Researcher: The target is a bacterial DUF3303 domain-containing protein, possibly just one domain of it. Its site spans helices, strands and loops, with many charged side chains around a few hydrophobic ones. The binder is an antibody Fv.

Target: MKYMIIERYRPGRVKEIYERFDAKGRMMPEGVKYIGSWINTDVTVCYQLMESDSEEKLQEWIRCWSDLVDFEIVPVISSATARGKVFTK

Starting design: VH: EVKLVESGGGLVQPGGSLRLACATSGFTLSFEFISWVRQPPGKALEWLGFIFDNGNGITTEYSASVKGRFTISRDNSQSSLYLQMNTLRAEDSATYYCARMKGYIAGILAYWGQGTLVTVSA VL: DIVMTQSPSSLAVSAGEKVTMNCKSSQSLYLSGTKLNYLAWYQQKPGQSPKLLIYWASTRDSGVPDRFTGSGSGTDFALTISSVQAEDLAVYYCKQYYSGITFGGGTKLEIK

Folding the sequences together gives this model.
Amino acid sequence: MKYMIIERYRPGRVKEIYERFDAKGRMMPEGVKYIGSWINTDVTVCYQLMESDSEEKLQEWIRCWSDLVDFEIVPVISSATARGKVFTK
Amino acid sequence: EVKLVESGGGLVQPGGSLRLACATSGFTLSFEFISWVRQPPGKALEWLGFIFDNGNGITTEYSASVKGRFTISRDNSQSSLYLQMNTLRAEDSATYYCARMKGYIAGILAYWGQGTLVTVSA
Amino acid sequence: DIVMTQSPSSLAVSAGEKVTMNCKSSQSLYLSGTKLNYLAWYQQKPGQSPKLLIYWASTRDSGVPDRFTGSGSGTDFALTISSVQAEDLAVYYCKQYYSGITFGGGTKLEIK
Repeated sequence: MKYMIIERYRPGRVKEIYERFDAKGRMMPEGVKYIGSWINTDVTVCYQLMESDSEEKLQEWIRCWSDLVDFEIVPVISSATARGKVFTK
Repeated sequence: EVKLVESGGGLVQPGGSLRLACATSGFTLSFEFISWVRQPPGKALEWLGFIFDNGNGITTEYSASVKGRFTISRDNSQSSLYLQMNTLRAEDSATYYCARMKGYIAGILAYWGQGTLVTVSA
Repeated sequence: DIVMTQSPSSLAVSAGEKVTMNCKSSQSLYLSGTKLNYLAWYQQKPGQSPKLLIYWASTRDSGVPDRFTGSGSGTDFALTISSVQAEDLAVYYCKQYYSGITFGGGTKLEIK
């Protein structure tokens, strides 16, 4: 399943976030895939598309960053799939 | 059900030490952001610090009021956290709570224990 | 450190009345990039542990009655109870989580 992860960098922590990223990468556990990410121009919110078969595995990844980042997990589908849902039922 | 239970409070003399425990259940402790908060009788809440373990390392942070005197630790095999309090002073007399974050927002304390009372008195 | 000041320190009202209590921070709790205010409200009934009511200044936690409304932005915040009930007897604390964690001094609500 695909998830849009909304990552809100805690105030004053952005430099520390990039330092950890440079040192350790994303720290993805097995079964979690990074697809892509976009950051707002203030570099305070990241919108990251992820794929995981398990919300538990996604939570394991999130916890690697929870001291620096506040998270919101949004399950998502493609626009084509959404159109299909609206018009078939 | 998420549950936190503090224990180990009691009477202690100034300059003494005391170790509080926070027993946890209904969640996996290894990846949780847990804070200690105290409340002197009839007074406001005061945040003391947190412990966080992401599986690769342990991070702690302390308020200025307790830094250097208090240590937060954890034992995942016992599903417990600890607050080691050293060089205790009269102003450390309070009910001590442990609290767990809401969702994935470390600064929001959503689940609280019932508290344990510490009295520092000559 | 960010200082949180609550007013009034106490108040008493009749059941069914509307009450508003205030919380002021020594610096802004608003972050323009997230468009959020890093403020929460807690209720502490006599003899009980604190209970989360409101986070992000205005978002009610799950199970919190809709008579509780958080408002404000920046340095000035309010908690409003639209029709006070007997079970609302408590001390109410605001808390910032913008930088570290700081609680206000509390507002004690009594029901006449």

Modeller: The structures and outcomes discussed here come from a structural model, so they are plausible predictions that remain unmeasured. Binder residues are marked heavy or light and numbered sequentially along each chain; all others belong to the target. At the start, the heavy chain covers Gln59, Arg63, Asp67 and the strand around Phe71, while the light chain sits by Arg8, Pro11 and Asn40.

Researcher: What does the first step, light Y38F in CDR-L1, do?

Modeller: It is predicted to weaken binding. Light Tyr38 rests against Pro11, and with phenylalanine there is no reliable pose. Only the hydroxyl is removed, which suggests it matters, though the contacts do not show why. Tyrosine stays.

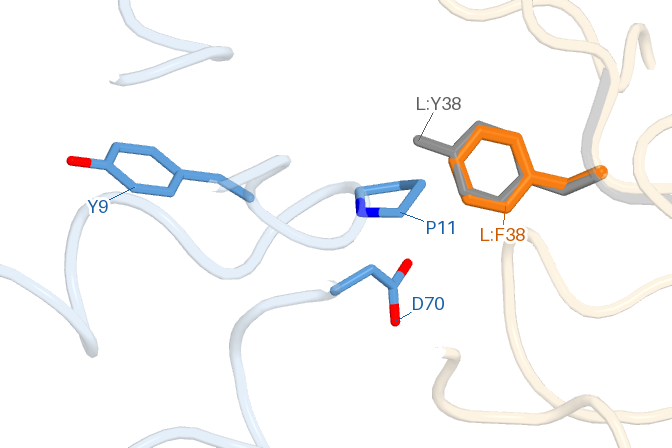
Light Y38F laid onto the earlier pose near target Tyr9, Pro11 and Asp70, with the old side chain gray, the new one orange and the target blue. Here and below, any dashes link polar atoms that lie close in one sampled model; the discussion ignores those that don't recur across predictions.

Researcher: And heavy N54D, in CDR-H2?

Modeller: Computed binding goes down sharply. Heavy Asn54 lies against Cys64, whereas the aspartate cannot be placed with confidence. The two are nearly the same shape, so the new negative charge is the likely cause, perhaps because Asp67 is nearby. The change is dropped.

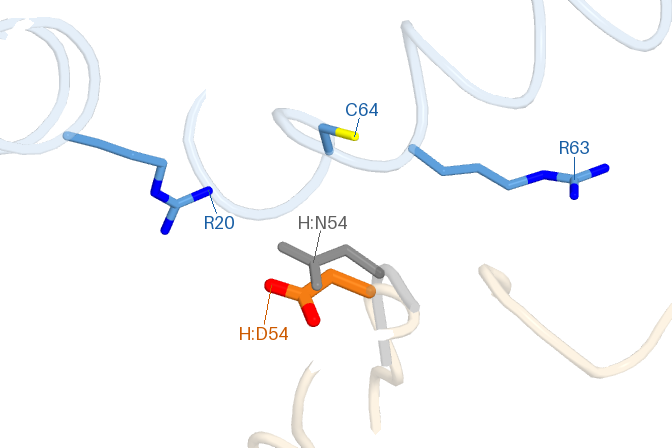
Heavy N54D with target Arg20, Arg63 and Cys64.

Researcher: What about heavy F52N, in the same loop?

Modeller: Predicted binding is about the same. The ring of heavy Phe52 leans on Arg63, Ser66 and Asp67, which the smaller asparagine only grazes. That packing seems to contribute little, but with nothing gained, the working design keeps phenylalanine.

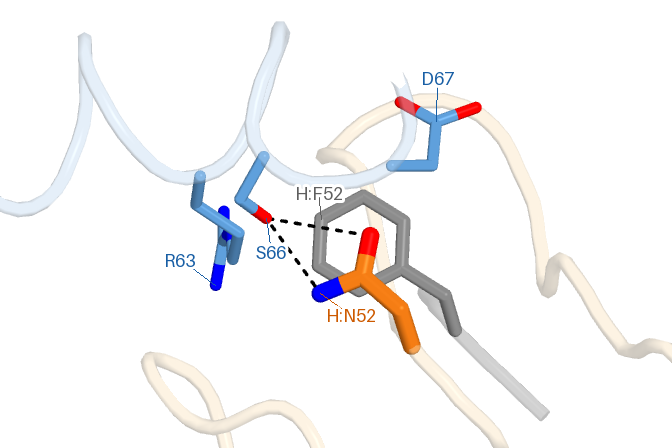
Heavy F52N beside target Arg63, Ser66 and Asp67.

Researcher: How does light L31D, in CDR-L1, fare?

Modeller: The variant is predicted to bind far more weakly, so leucine remains. Light Leu31 only brushes Tyr9, Pro11 and Thr44, yet aspartate leaves the pose uncertain. A carboxylate here may lose some surrounding water without finding a partner to compensate.

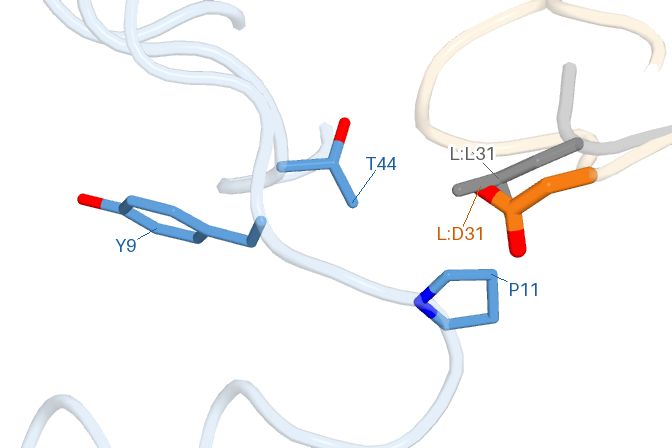
Light L31D with target Tyr9, Pro11 and Thr44.

Researcher: Back in CDR-H2, what comes of heavy N54H?

Modeller: The modelled interface deteriorates. Asparagine's packing against Cys64 gives way to faint contact with Arg63, Cys64 and Asp67. The rigid imidazole ring probably sits less snugly than the small amide, and it is not adopted.

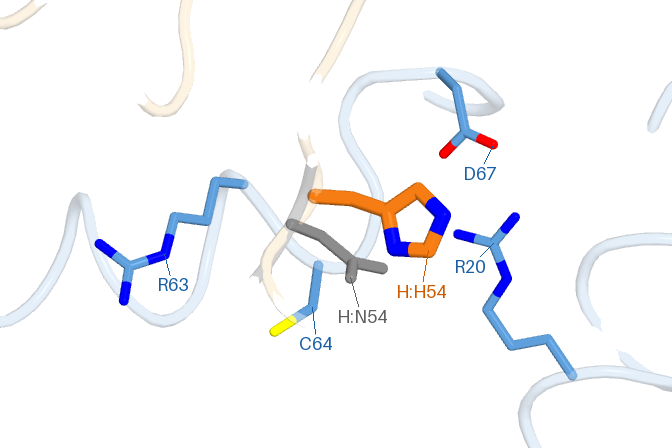
Heavy N54H among target Arg20, Arg63, Cys64 and Asp67.

Researcher: The next step combines heavy E32L, heavy F52Y and light Y98R. What happens?

Modeller: Together they are expected to hurt badly, and none is kept. Beforehand, heavy Glu32 in CDR-H1 forms a salt bridge with Arg63, heavy Phe52 touches that same arginine, and light Tyr98 in CDR-L3 lies on Pro11. The variant has no dependable pose, and the blame cannot be assigned to any one change.

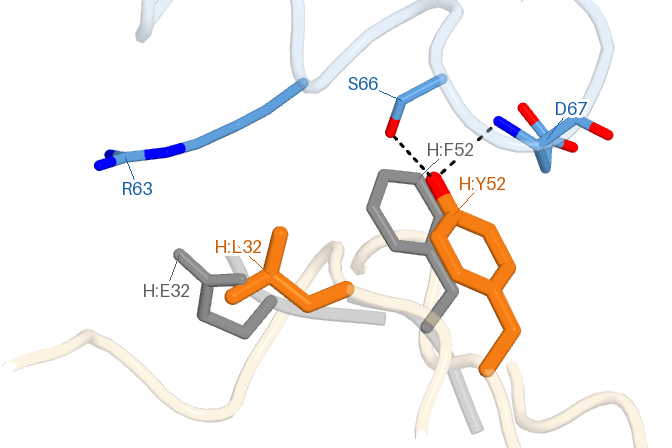
Heavy F52Y and E32L with target Arg63, Ser66 and Asp67.

Researcher: What does light L31Y do?

Modeller: Computed binding holds roughly level. Tyrosine settles against Pro11 and Thr44, which leucine hardly reaches, and the backbone of light Gly33 gains a hydrogen bond to Thr44. The position apparently accepts a large neutral side chain more readily than aspartate, but the extra contact brings no advantage, so leucine stays.

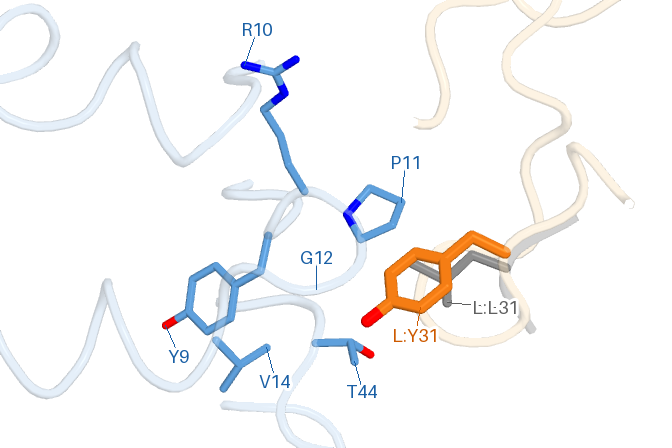
Light L31Y near target Tyr9, Arg10, Pro11 and Thr44.

Researcher: And heavy Y104K, in CDR-H3?

Modeller: That is predicted to weaken binding and is set aside. Heavy Tyr104 nestles among Gln59, Ile62, Phe71 and Ile73, hydrogen-bonds to Gln59, and pairs backbone to backbone with Phe71. Lysine has no well-defined placement. A slim, charged side chain is presumably a poor substitute for a ring on this largely hydrophobic patch.

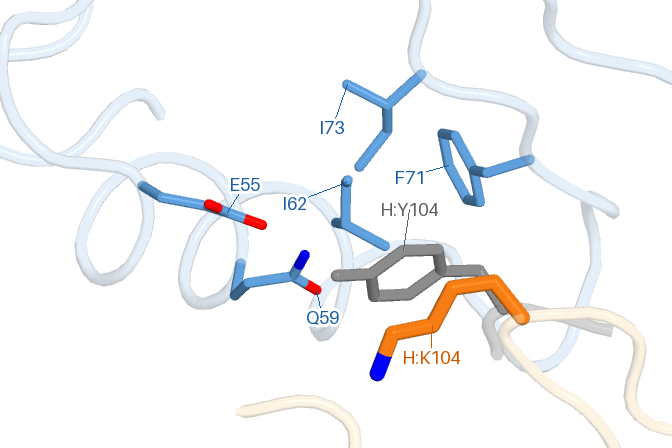
Heavy Y104K with target Glu55, Gln59, Ile62, Phe71 and Ile73.

Researcher: What about heavy E32Y, N54R and I105L together?

Modeller: The modelled interface improves, and all three enter the working design. Heavy Tyr32 trades the salt bridge with Arg63 for a hydrogen bond to Gln59. Heavy Leu105 touches Asp70 as isoleucine does, and the light Gly33 backbone picks up a hydrogen bond to Thr44. Heavy Arg54 gives up packing on Cys64 and comes close to Arg20 and Lys24, where like charges should repel. These contacts do not clearly explain the gain, which belongs to the set.

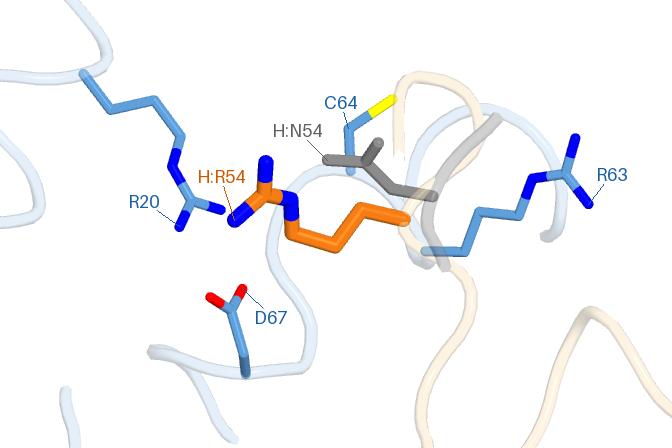
Heavy N54R with target Arg20, Arg63, Cys64 and Asp67.

Researcher: From there, what do heavy D53S, heavy Y104R and light Y38L do?

Modeller: Computed binding goes down steeply, and the working design stands. Heavy Asp53 only skims Arg63, but heavy Tyr104 covers the Phe71 patch and light Tyr38 meets Pro11. None of the replacements can be positioned reliably. Losing the tyrosines is a plausible cause, since changing either alone is also unfavorable, though this step does not separate the effects.

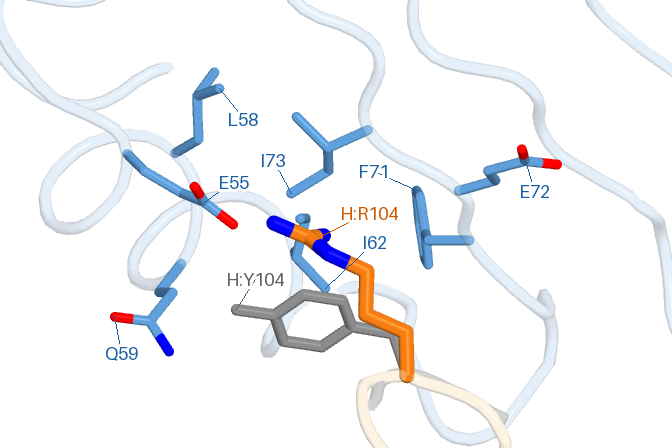
Heavy Y104R laid onto the earlier pose, with target Gln59, Ile62, Phe71 and Ile73.

Researcher: And heavy F31Y and D53K with light G33L?

Modeller: This variant is predicted to bind much more weakly and is discarded. In the working design, heavy Phe31 lies along Gln59, Glu60 and Arg63, and the light Gly33 backbone hydrogen-bonds to Asn40 and Thr44. The new pose is unresolved. Leucine might distort that light loop, or heavy Lys53 might repel Arg63, but neither idea is isolated here.

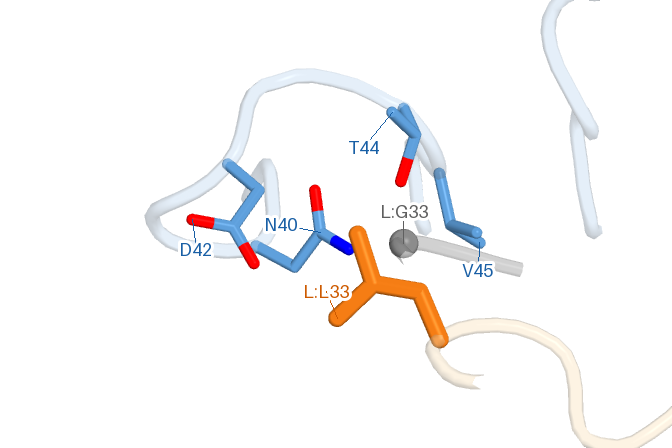
Light G33L beside target Asn40, Asp42, Thr44 and Val45.

Researcher: How do heavy F31S, R54P and L105G turn out?

Modeller: The modelled interface deteriorates severely, so none carries forward. They remove the ring lying on the Gln59 helix, the arginine near Arg20 and Lys24, and the leucine against Asp70, leaving no trustworthy pose. Proline restricts a backbone and glycine loosens it, so loop shape may suffer along with packing.

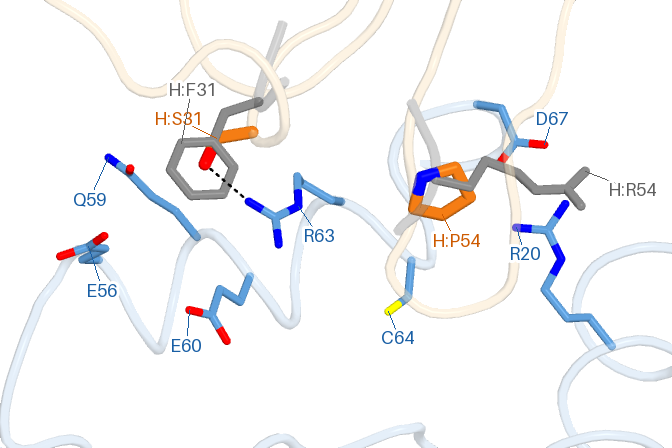
Heavy F31S and R54P with target Arg20, Gln59, Glu60, Arg63 and Cys64.

Researcher: What does heavy R54F do alone?

Modeller: It is expected to hurt. Phenylalanine removes the positive charge near Arg20 and Lys24 and rests against Arg20 and Cys64, which looks attractive, so the contacts do not account for the result. Arginine may benefit from its flexibility or from the nearby Asp67, and it stays.

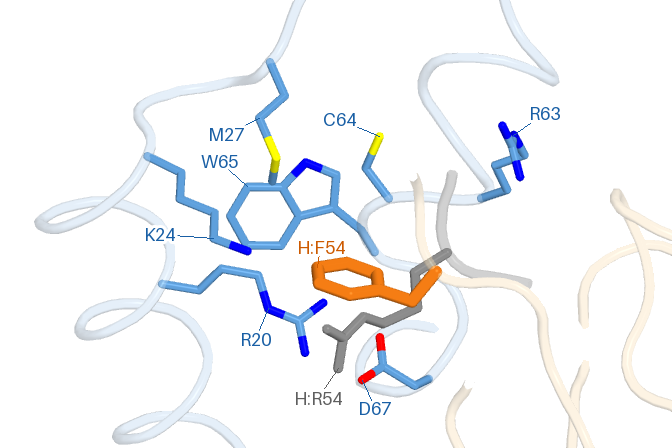
Heavy R54F among target Arg20, Lys24, Cys64 and Asp67.

Researcher: What about heavy G107Y, in CDR-H3?

Modeller: It is predicted to strengthen binding and joins the working design. Glycine scarcely reaches Arg10, while tyrosine packs against it, and the backbone of light Tyr97 gains a hydrogen bond to the same residue. Aromatic rings suit arginine's flat, charged end, and these additions seem to outweigh the loss of the hydrogen bond from heavy Tyr104 to Gln59.

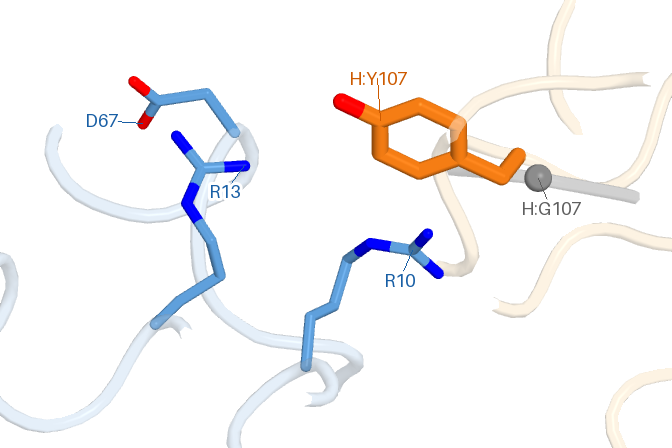
Heavy G107Y with target Arg10, Arg13 and Asp67.

Researcher: And heavy S30R, in CDR-H1?

Modeller: Computed binding goes up, and the change is kept. Serine hydrogen-bonds to Arg63 through both side chain and backbone. Arginine retains the backbone bond, lies against Arg63 despite their like charges, and forms a salt bridge with Glu60. Nearby, heavy Asp53 gains a salt bridge and a backbone hydrogen bond with Arg63, and heavy Arg54 pairs with Asp67, while heavy Phe52 loses its contact with Ser66. The benefit probably comes from this wider network of charge pairs.

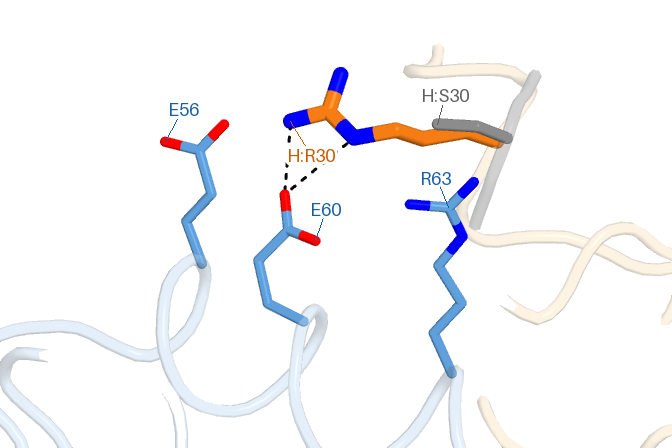
Heavy S30R beside target Glu56, Glu60 and Arg63.

Researcher: How does light S99R, in CDR-L3, fare?

Modeller: Predicted binding is essentially unchanged. Serine and arginine alike make only glancing contact with Arg10, and the salt bridge between heavy Arg54 and Asp67 disappears. The longer side chain finds no new partner, and serine is retained.

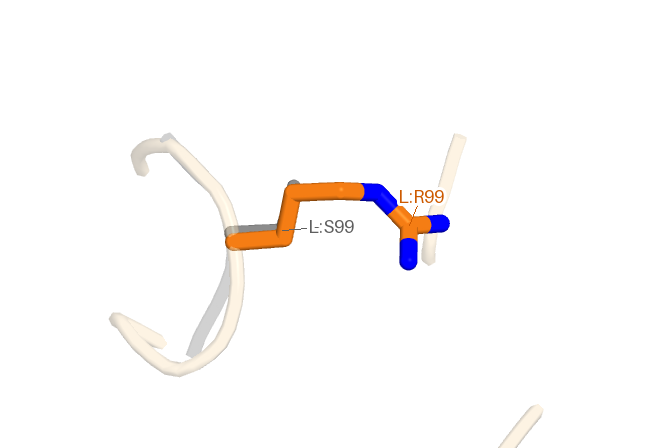
Light S99R, with no target residue close enough to be drawn.

Researcher: What comes of heavy T59K, in CDR-H2?

Modeller: It is expected neither to help nor to hurt, so threonine stays. Heavy Thr59 touches and hydrogen-bonds to Asp67, whereas lysine makes no lasting contact. Heavy Phe52 shifts from Arg63 to Asp67, heavy Tyr107 gains a hydrogen bond to the Asp67 backbone, and heavy Asn56 loses its backbone bond to Lys24. The gains and losses appear to cancel.

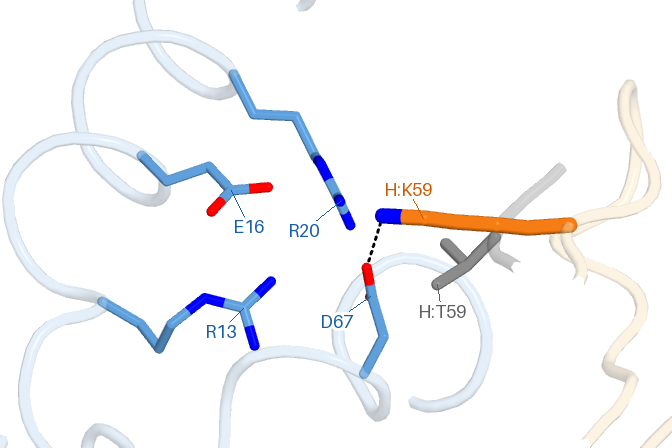
Heavy T59K with target Arg13, Glu16, Arg20 and Asp67.

Researcher: Which design is best overall?

Modeller: The one carrying heavy S30R, E32Y, N54R, I105L and G107Y, with the light chain unchanged. It is predicted to bind far more tightly than the start, and its interface is modelled with confidence.

Final design: VH: EVKLVESGGGLVQPGGSLRLACATSGFTLRFYFISWVRQPPGKALEWLGFIFDRGNGITTEYSASVKGRFTISRDNSQSSLYLQMNTLRAEDSATYYCARMKGYLAYILAYWGQGTLVTVSA VL: DIVMTQSPSSLAVSAGEKVTMNCKSSQSLYLSGTKLNYLAWYQQKPGQSPKLLIYWASTRDSGVPDRFTGSGSGTDFALTISSVQAEDLAVYYCKQYYSGITFGGGTKLEIK

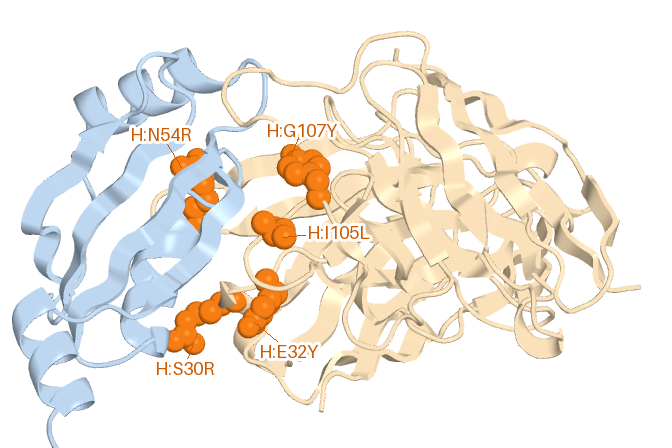
The final complex, with the target pale blue, the binder pale orange and the side chains that differ from the start as orange spheres.

Researcher: So what does this target want from a binder?

Modeller: The predictions favor aromatic side chains in CDR-H3: heavy Tyr104 on the patch formed by Ile62, Phe71 and Ile73, and heavy Tyr107 against Arg10. Around the helix, they favor matched charges, with heavy Arg30, Asp53 and Arg54 facing Glu60, Arg63 and Asp67. Heavy Phe31, Tyr32 and Leu105 add contacts, though their separate worth is unknown. On the light chain, the favored arrangement has Tyr38, Tyr98 and a neutral residue at position 31 around target Pro11, with the light Gly33 backbone reaching Asn40 and Thr44.

They argue against aspartate at light 31 or heavy 54, histidine or phenylalanine at heavy 54, lysine at heavy 104, and removing the hydroxyl of light Tyr38. Heavy 52, heavy 59 and light 99 each tolerate the single change tried, without predicted gain.